# Side-chain changes in a nanobody against a putative bacterial nucleotidyltransferase

The starting design is a 118-residue nanobody that sits across a helix and the neighbouring strands and loops of its target, a putative bacterial nucleotidyltransferase. All structures and outcomes come from computational prediction, and none has been tested experimentally.

Target: MLCMESLKLPEDYRQDVDTASALLKSEGCGAVYLFGSLVTGHLHKHSDIDIGISGLPEKKFFKVYAKLDDRLTKKVDLVDFDENKDFFALLNSLGEVVKIG

Starting design: EVQLVESGGRLVRTGGSLRLSCAASGSTSSISFMGWFRQAPGKEREVVALILFGTRFTWHADFVKGRFTISRDNAKNTVYLQMNSLKPEDTAVYYCAASLLGESPLYWGQGTQVTVSS

The two are predicted to dock like this:
């Protein structure tokens, strides 16, 4: 499994990722994951930050998402892996997801 | 329950282009993601590209990056695979797949044959 330290992220992306992970854990997420262009290495100046989560109560999802949008400098796509289990399993089998919290 | 119908597979020359379509019908409001898989003779089925519903996330396997693009018509439950710069190695039956939100098995189309000649 890839870890956060193996990713070569630009500093502004790294700061947003660290902020997002901390906020999501403080809101009660059981796990926080990174996927998408930050994991594949096809990063460009307008790339979204693709974050997956598990263990967050469904009712909190949109409120937490709004907090992320307010705090991050990059656009975030937040995905609930408890609602997208086959997608998460497929990303894992492809090695296309990294746990970051 | 979801039904998937692929179309567009045919014979093309090396370097050519082709567009595959997959139309979803049935309980489509519950679709989590759709994707394209392919299976060449004597090989295991492999994922080519994925598109997650509810975000703008797409993913493409390394062996097709820069050449294939998955896309979706938001007004339709139709997913496309634009295939450019085709190579003989791309010859395969291409399958559309969909998963529903929650725990459910993948739904599969019947497949469409793509043949790329030298």

Numbering is sequential along each chain, not by an antibody scheme, and residues are the binder's unless marked as the target's.

Of the three binding loops, CDR1 lays Phe33 against target Asp86, Phe87 and Leu90 on the helix, while Ser32 hydrogen-bonds to target Asn84. In CDR2, Leu50, Leu52 and Phe57 cover a hydrophobic surface that includes target Phe35, Val79, Phe87 and Leu90, and Trp59 reaches target Leu94 and Glu96. CDR3 adds polar links from Ser99, Gly102 and Glu103 to target Asp86, Glu83 and Lys85, respectively.

## 1. Positions 101 and 104

Lysine in place of Leu101, with threonine in place of Ser104, leaves predicted affinity about level. Lys101 only grazes target Glu83 and Asn84, as leucine does. Thr104 and Leu106 settle against target Asp86 without evident benefit, so the start remains the running best.

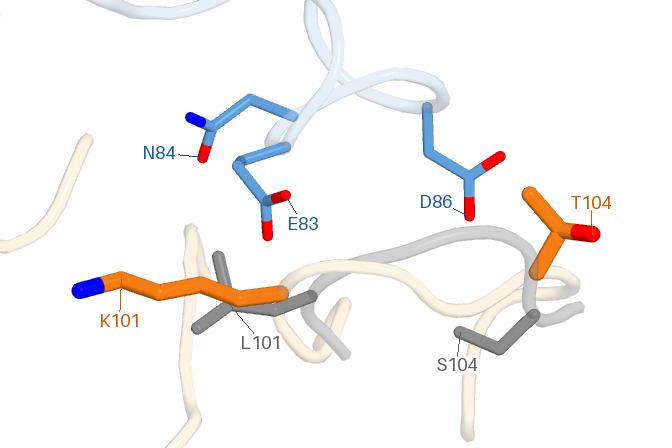
Lysine in place of Leu101 and threonine in place of Ser104 near target Glu83, Asn84 and Asp86, with old side chains gray, new ones orange and target residues blue. Each close-up shows one of several predicted models, with close polar atoms joined by dashes; some don't hold up in repeat predictions, and the text doesn't count them.

## 2. Positions 52 and 105

With methionine in place of Leu52 and lysine in place of Pro105, the design ranks far lower. Leu52 rests on target Val79 and Phe87, whereas Pro105 hardly meets target Asp86. Disturbed hydrophobic packing is plausible, but the variant cannot be placed reliably and neither change is isolated.

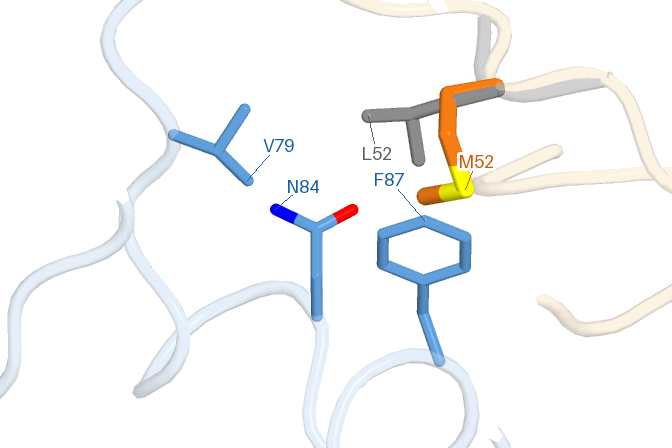
Methionine in place of Leu52, laid onto the earlier pose, near target Val79 and Phe87.

## 3. Positions 57 and 101

Tyrosine in place of Phe57 and serine in place of Leu101 weaken predicted binding. One adds a hydroxyl to the ring lying against target Phe35, Gly36 and Phe87, and the other shortens a side chain near target Glu83. The variant's pose is uncertain, and either could be responsible.

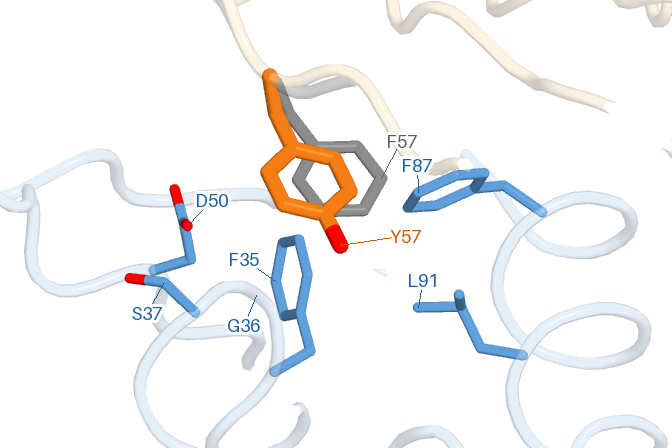
Tyrosine in place of Phe57, laid onto the earlier pose, near target Phe35, Gly36 and Phe87.

## 4. Position 32

Histidine in place of Ser32 makes a far poorer predicted binder. Serine's small hydroxyl hydrogen-bonds to target Asn84, and a ring may not fit there, although no dependable structure shows this.

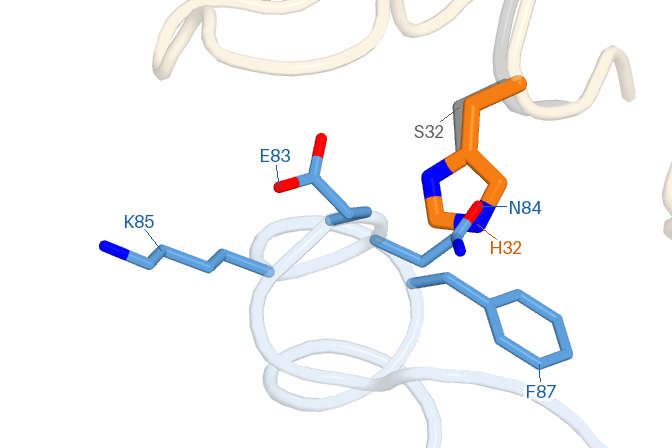
Histidine in place of Ser32, laid onto the earlier pose, near target Asn84.

## 5. Position 105

Phenylalanine in place of Pro105 raises predicted affinity and gives a new running best. Where proline only brushes target Asp86, the Phe105 backbone hydrogen-bonds to it. Proline lacks an amide hydrogen, so the gain may owe more to the freed backbone than to the aromatic ring.

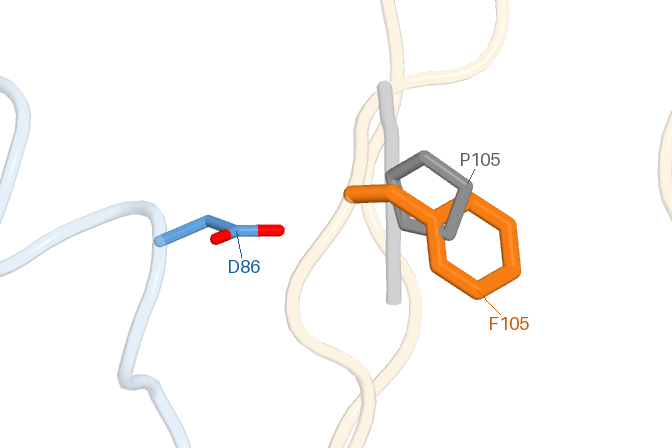
Phenylalanine in place of Pro105, beside target Asp86.

## 6. Positions 57 and 105

A design with tyrosine in place of Phe57 and threonine in place of Phe105 ranks about the same and is not carried forward. Tyr57 keeps the contacts with target Phe35, Gly36 and Phe87, and Thr105 keeps the backbone bond to target Asp86. That bond evidently needs no aromatic side chain.

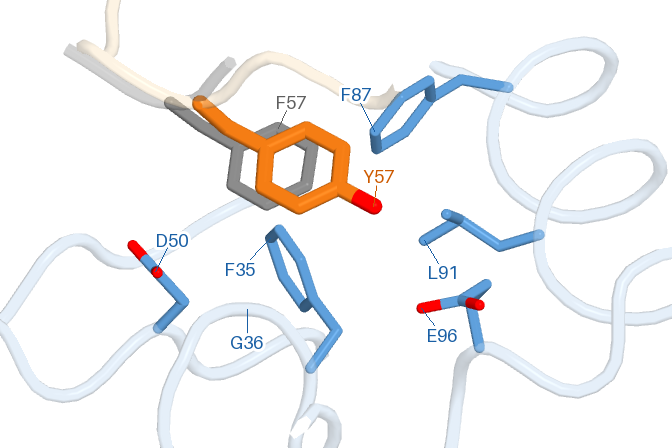
Tyrosine in place of Phe57, among target Phe35, Gly36 and Phe87.

## 7. Position 101

Serine in place of Leu101, this time alone, makes predicted binding much weaker. In the running best, Leu101 leans on target Glu83; with serine, no clear binding arrangement emerges. This suggests that serine also drives the decline in design 3.

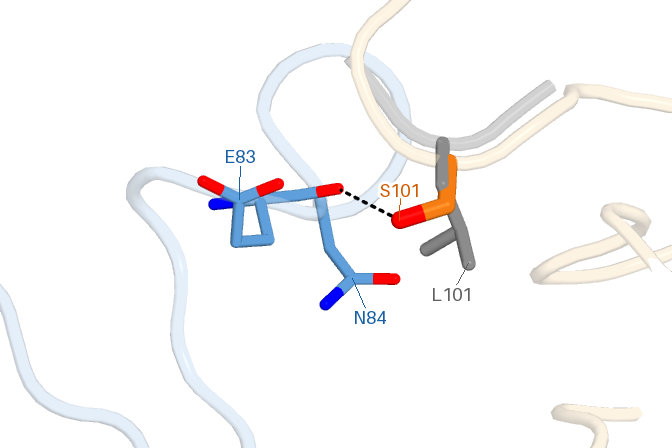
Serine in place of Leu101, near target Glu83 and Asn84.

## 8. Position 50

Proline in place of Leu50 underperforms badly in silico. Leu50 makes a hydrophobic contact with target Leu90. Proline probably sacrifices this and strains the backbone at the base of CDR2, though the modelled complex is too uncertain to tell.

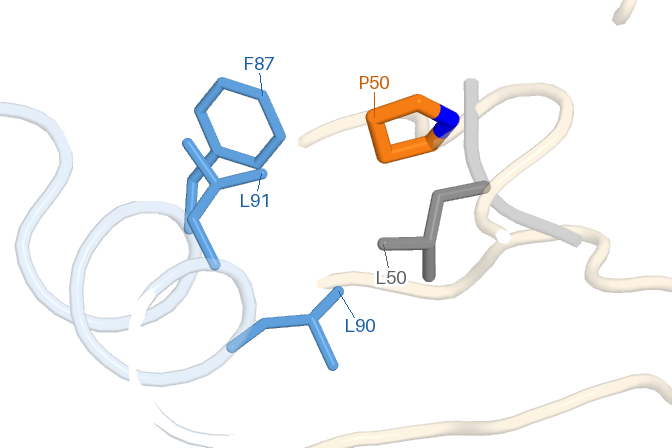
Proline in place of Leu50, near target Phe87, Leu90 and Leu91.

## 9. Position 59

With valine in place of Trp59, predicted affinity is lower. Valine still touches target Leu94 and Glu96 but cannot hydrogen-bond to the glutamate, and Asp62 now brings a like charge near it. These costs appear to outweigh new packing of Phe37 and Leu50 against the target helix.

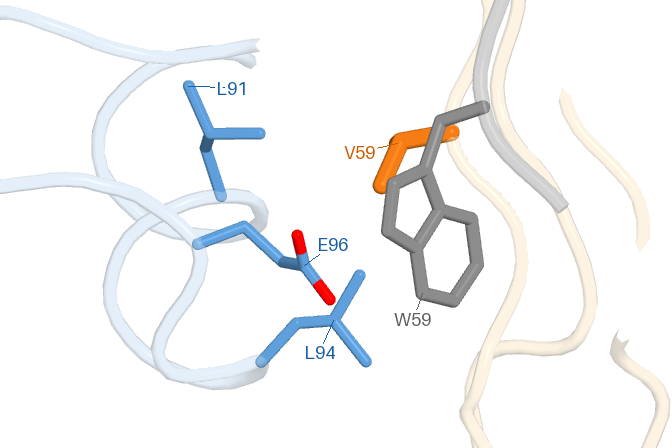
Valine in place of Trp59, beside target Leu94 and Glu96.

## 10. Position 57

Proline in place of Phe57 ranks far lower. No trustworthy pose results, but proline presumably cannot cover target Phe35, Gly36 and Phe87 as an aromatic ring does, and it may also distort CDR2.

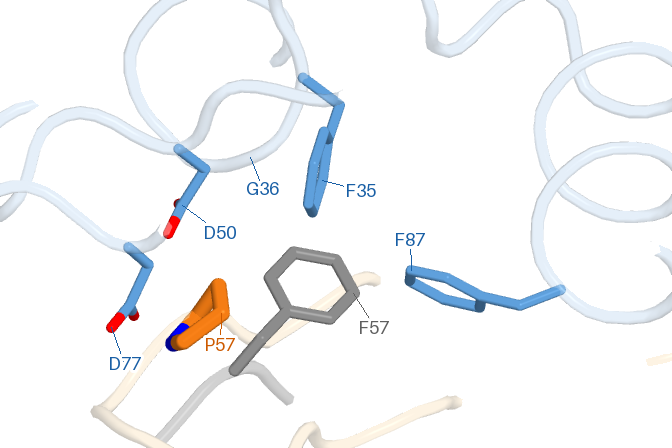
Proline in place of Phe57, near target Phe35, Gly36 and Phe87.

## 11. Position 99

Aspartate in place of Ser99 sharply lowers predicted affinity. A hydrogen bond to target Asp86 gives way to two neighbouring negative charges. Ser32, Thr55 and Leu101 also lose contacts, suggesting that the repulsion unsettles the wider interface.

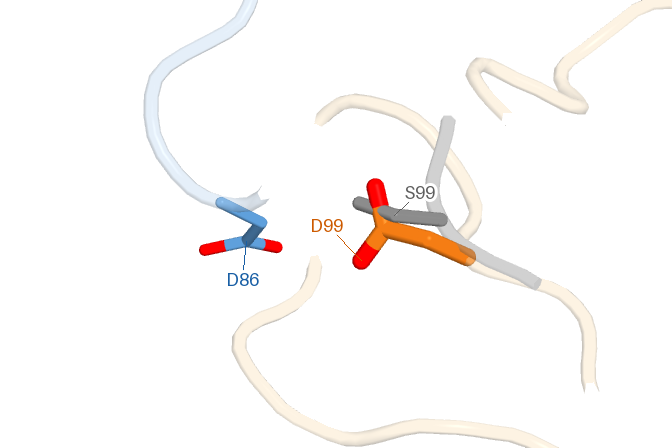
Aspartate in place of Ser99, beside target Asp86.

## 12. Position 101

Asparagine in place of Leu101 yields a much poorer predicted binder, with no well-defined complex. Like serine, asparagine is short and polar. Leucine's contact with target Glu83 and the tolerance of lysine in design 1 suggest that a longer hydrocarbon portion matters here.

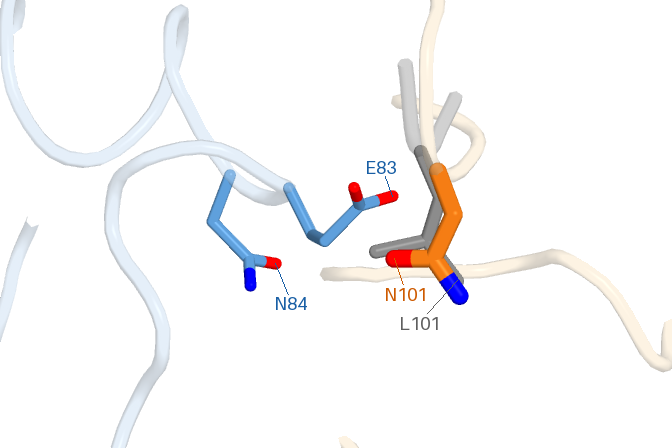
Asparagine in place of Leu101, near target Glu83 and Asn84.

## 13. Position 32

Glutamine in place of Ser32 greatly weakens predicted binding and leaves the pose unresolved. Glutamine and histidine can both form hydrogen bonds, so their shared difficulty beside target Asn84 is probably size.

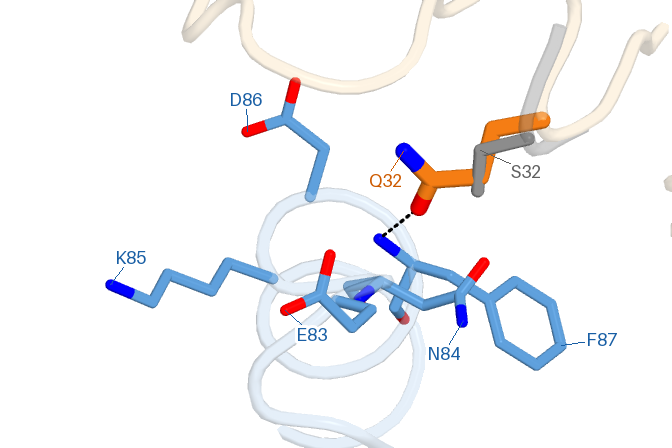
Glutamine in place of Ser32, near target Asn84 and its neighbours.

## 14. Position 59

Arginine in place of Trp59 outperforms the running best in silico and is carried forward with Phe105. The hydrogen bond to target Glu96 becomes a salt bridge, while Phe57 gains contact with target Asp50 and Leu106 with target Asp86. The order of valine, tryptophan and arginine fits increasingly favorable pairing with the glutamate.

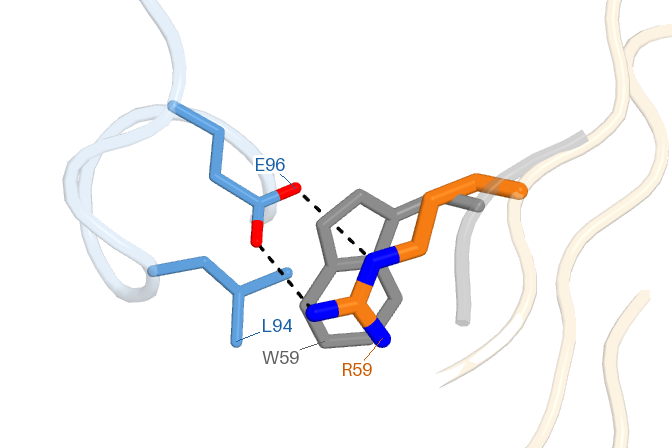
Arginine in place of Trp59, beside target Leu94 and Glu96.

## 15. Position 57

With valine in place of Phe57, predicted affinity is much lower. The ring spans target Phe35, Gly36, Asp50 and Phe87, whereas the valine variant finds no convincing placement. Hydrophobicity alone seems insufficient without the breadth of phenylalanine or tyrosine.

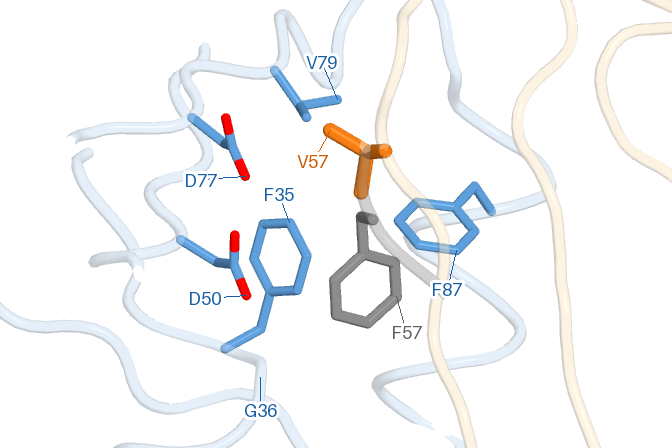
Valine in place of Phe57, near target Phe35, Gly36, Asp50 and Phe87.

## 16. Positions 54 and 105

Serine in place of Gly54, together with asparagine in place of Phe105, ranks higher, and both changes join the running best. Ser54 lightly touches target Val79, where glycine has no consistent contact, and Asn105 preserves the backbone bond to target Asp86. Arg56 loses a salt bridge to target Asp77. These contacts do not explain the gain, and neither change can take sole credit.

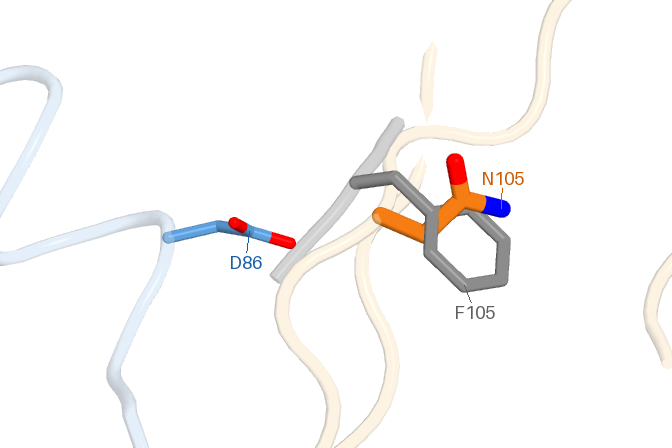
Asparagine in place of Phe105, beside target Asp86.

## 17. Position 54

Arginine in place of Ser54 weakens predicted binding. The light touch on target Val79 disappears, Arg54 finds no lasting partner, and Arg59 loses the contact it makes with target Leu94 in the running best. A small residue may suit this part of the loop better.

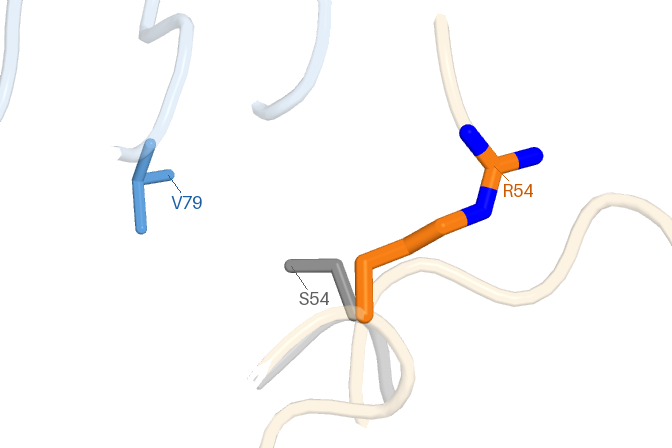
Arginine in place of Ser54, near target Val79.

## 18. Positions 104 and 105

Threonine in place of both Ser104 and Asn105 leaves the ranking essentially unchanged, and the running best stands. Thr104 sits more closely against target Lys85, and the backbone bond from position 105 to target Asp86 again survives a different side chain.

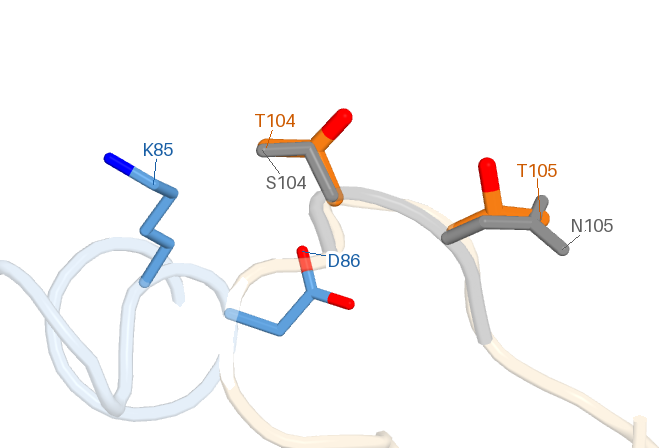
Threonine in place of Ser104 and Asn105, beside target Lys85 and Asp86.

## 19. Positions 55 and 106

Tyrosine in place of Thr55 and serine in place of Leu106 produce a far poorer predicted binder. Position 55 shifts from target Asp77 to target Leu78 and Val79, position 106 trades packing against target Asp86 for a hydrogen bond, and Arg59 parts from target Leu94. The bulky tyrosine may displace CDR2, but the two effects cannot be separated.

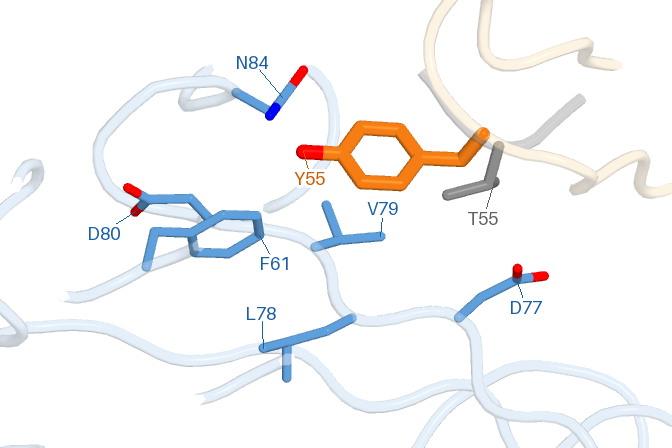
Tyrosine in place of Thr55, near target Asp77, Leu78 and Val79.

## What the predictions favor

Design 16 is the best overall and ranks far above the start. It carries serine in place of Gly54, arginine in place of Trp59 and asparagine in place of Pro105, and its interface is predicted with confidence.

Final design: EVQLVESGGRLVRTGGSLRLSCAASGSTSSISFMGWFRQAPGKEREVVALILFSTRFTRHADFVKGRFTISRDNAKNTVYLQMNSLKPEDTAVYYCAASLLGESNLYWGQGTQVTVSS

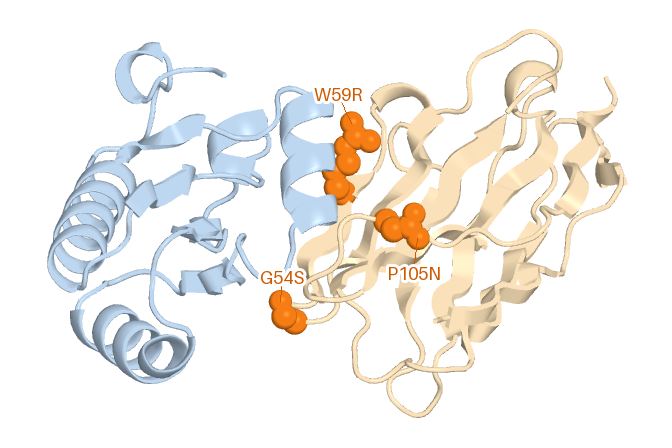
The final complex, with the target pale blue, the binder pale orange and side chains that differ from the start as orange spheres.

The predictions favor a hydrophobic centre around target Phe87 and Leu90, supplied by Phe33, Leu50, Leu52 and an aromatic ring at position 57. Phe33 is never varied and Leu52 never alone, so their roles rest mainly on contacts.

Around this centre, they favor small hydrogen-bonding serines at 32 and 99, facing target Asn84 and Asp86, and a positive side chain at 59, facing target Glu96. Beside target Glu83, which bonds to the Gly102 backbone, position 101 appears to need a substantial hydrocarbon portion. Position 105 seems to contribute through its backbone bond to target Asp86, which phenylalanine, threonine and asparagine all support; lysine's own effect there is unresolved.

The changes to avoid, by these predictions, are proline at 50, 57 or 105, larger residues at 32, arginine at 54, valine at 57 or 59, short polar residues at 101, the pairing of Tyr55 with Ser106, and a negative charge at 99 opposite target Asp86.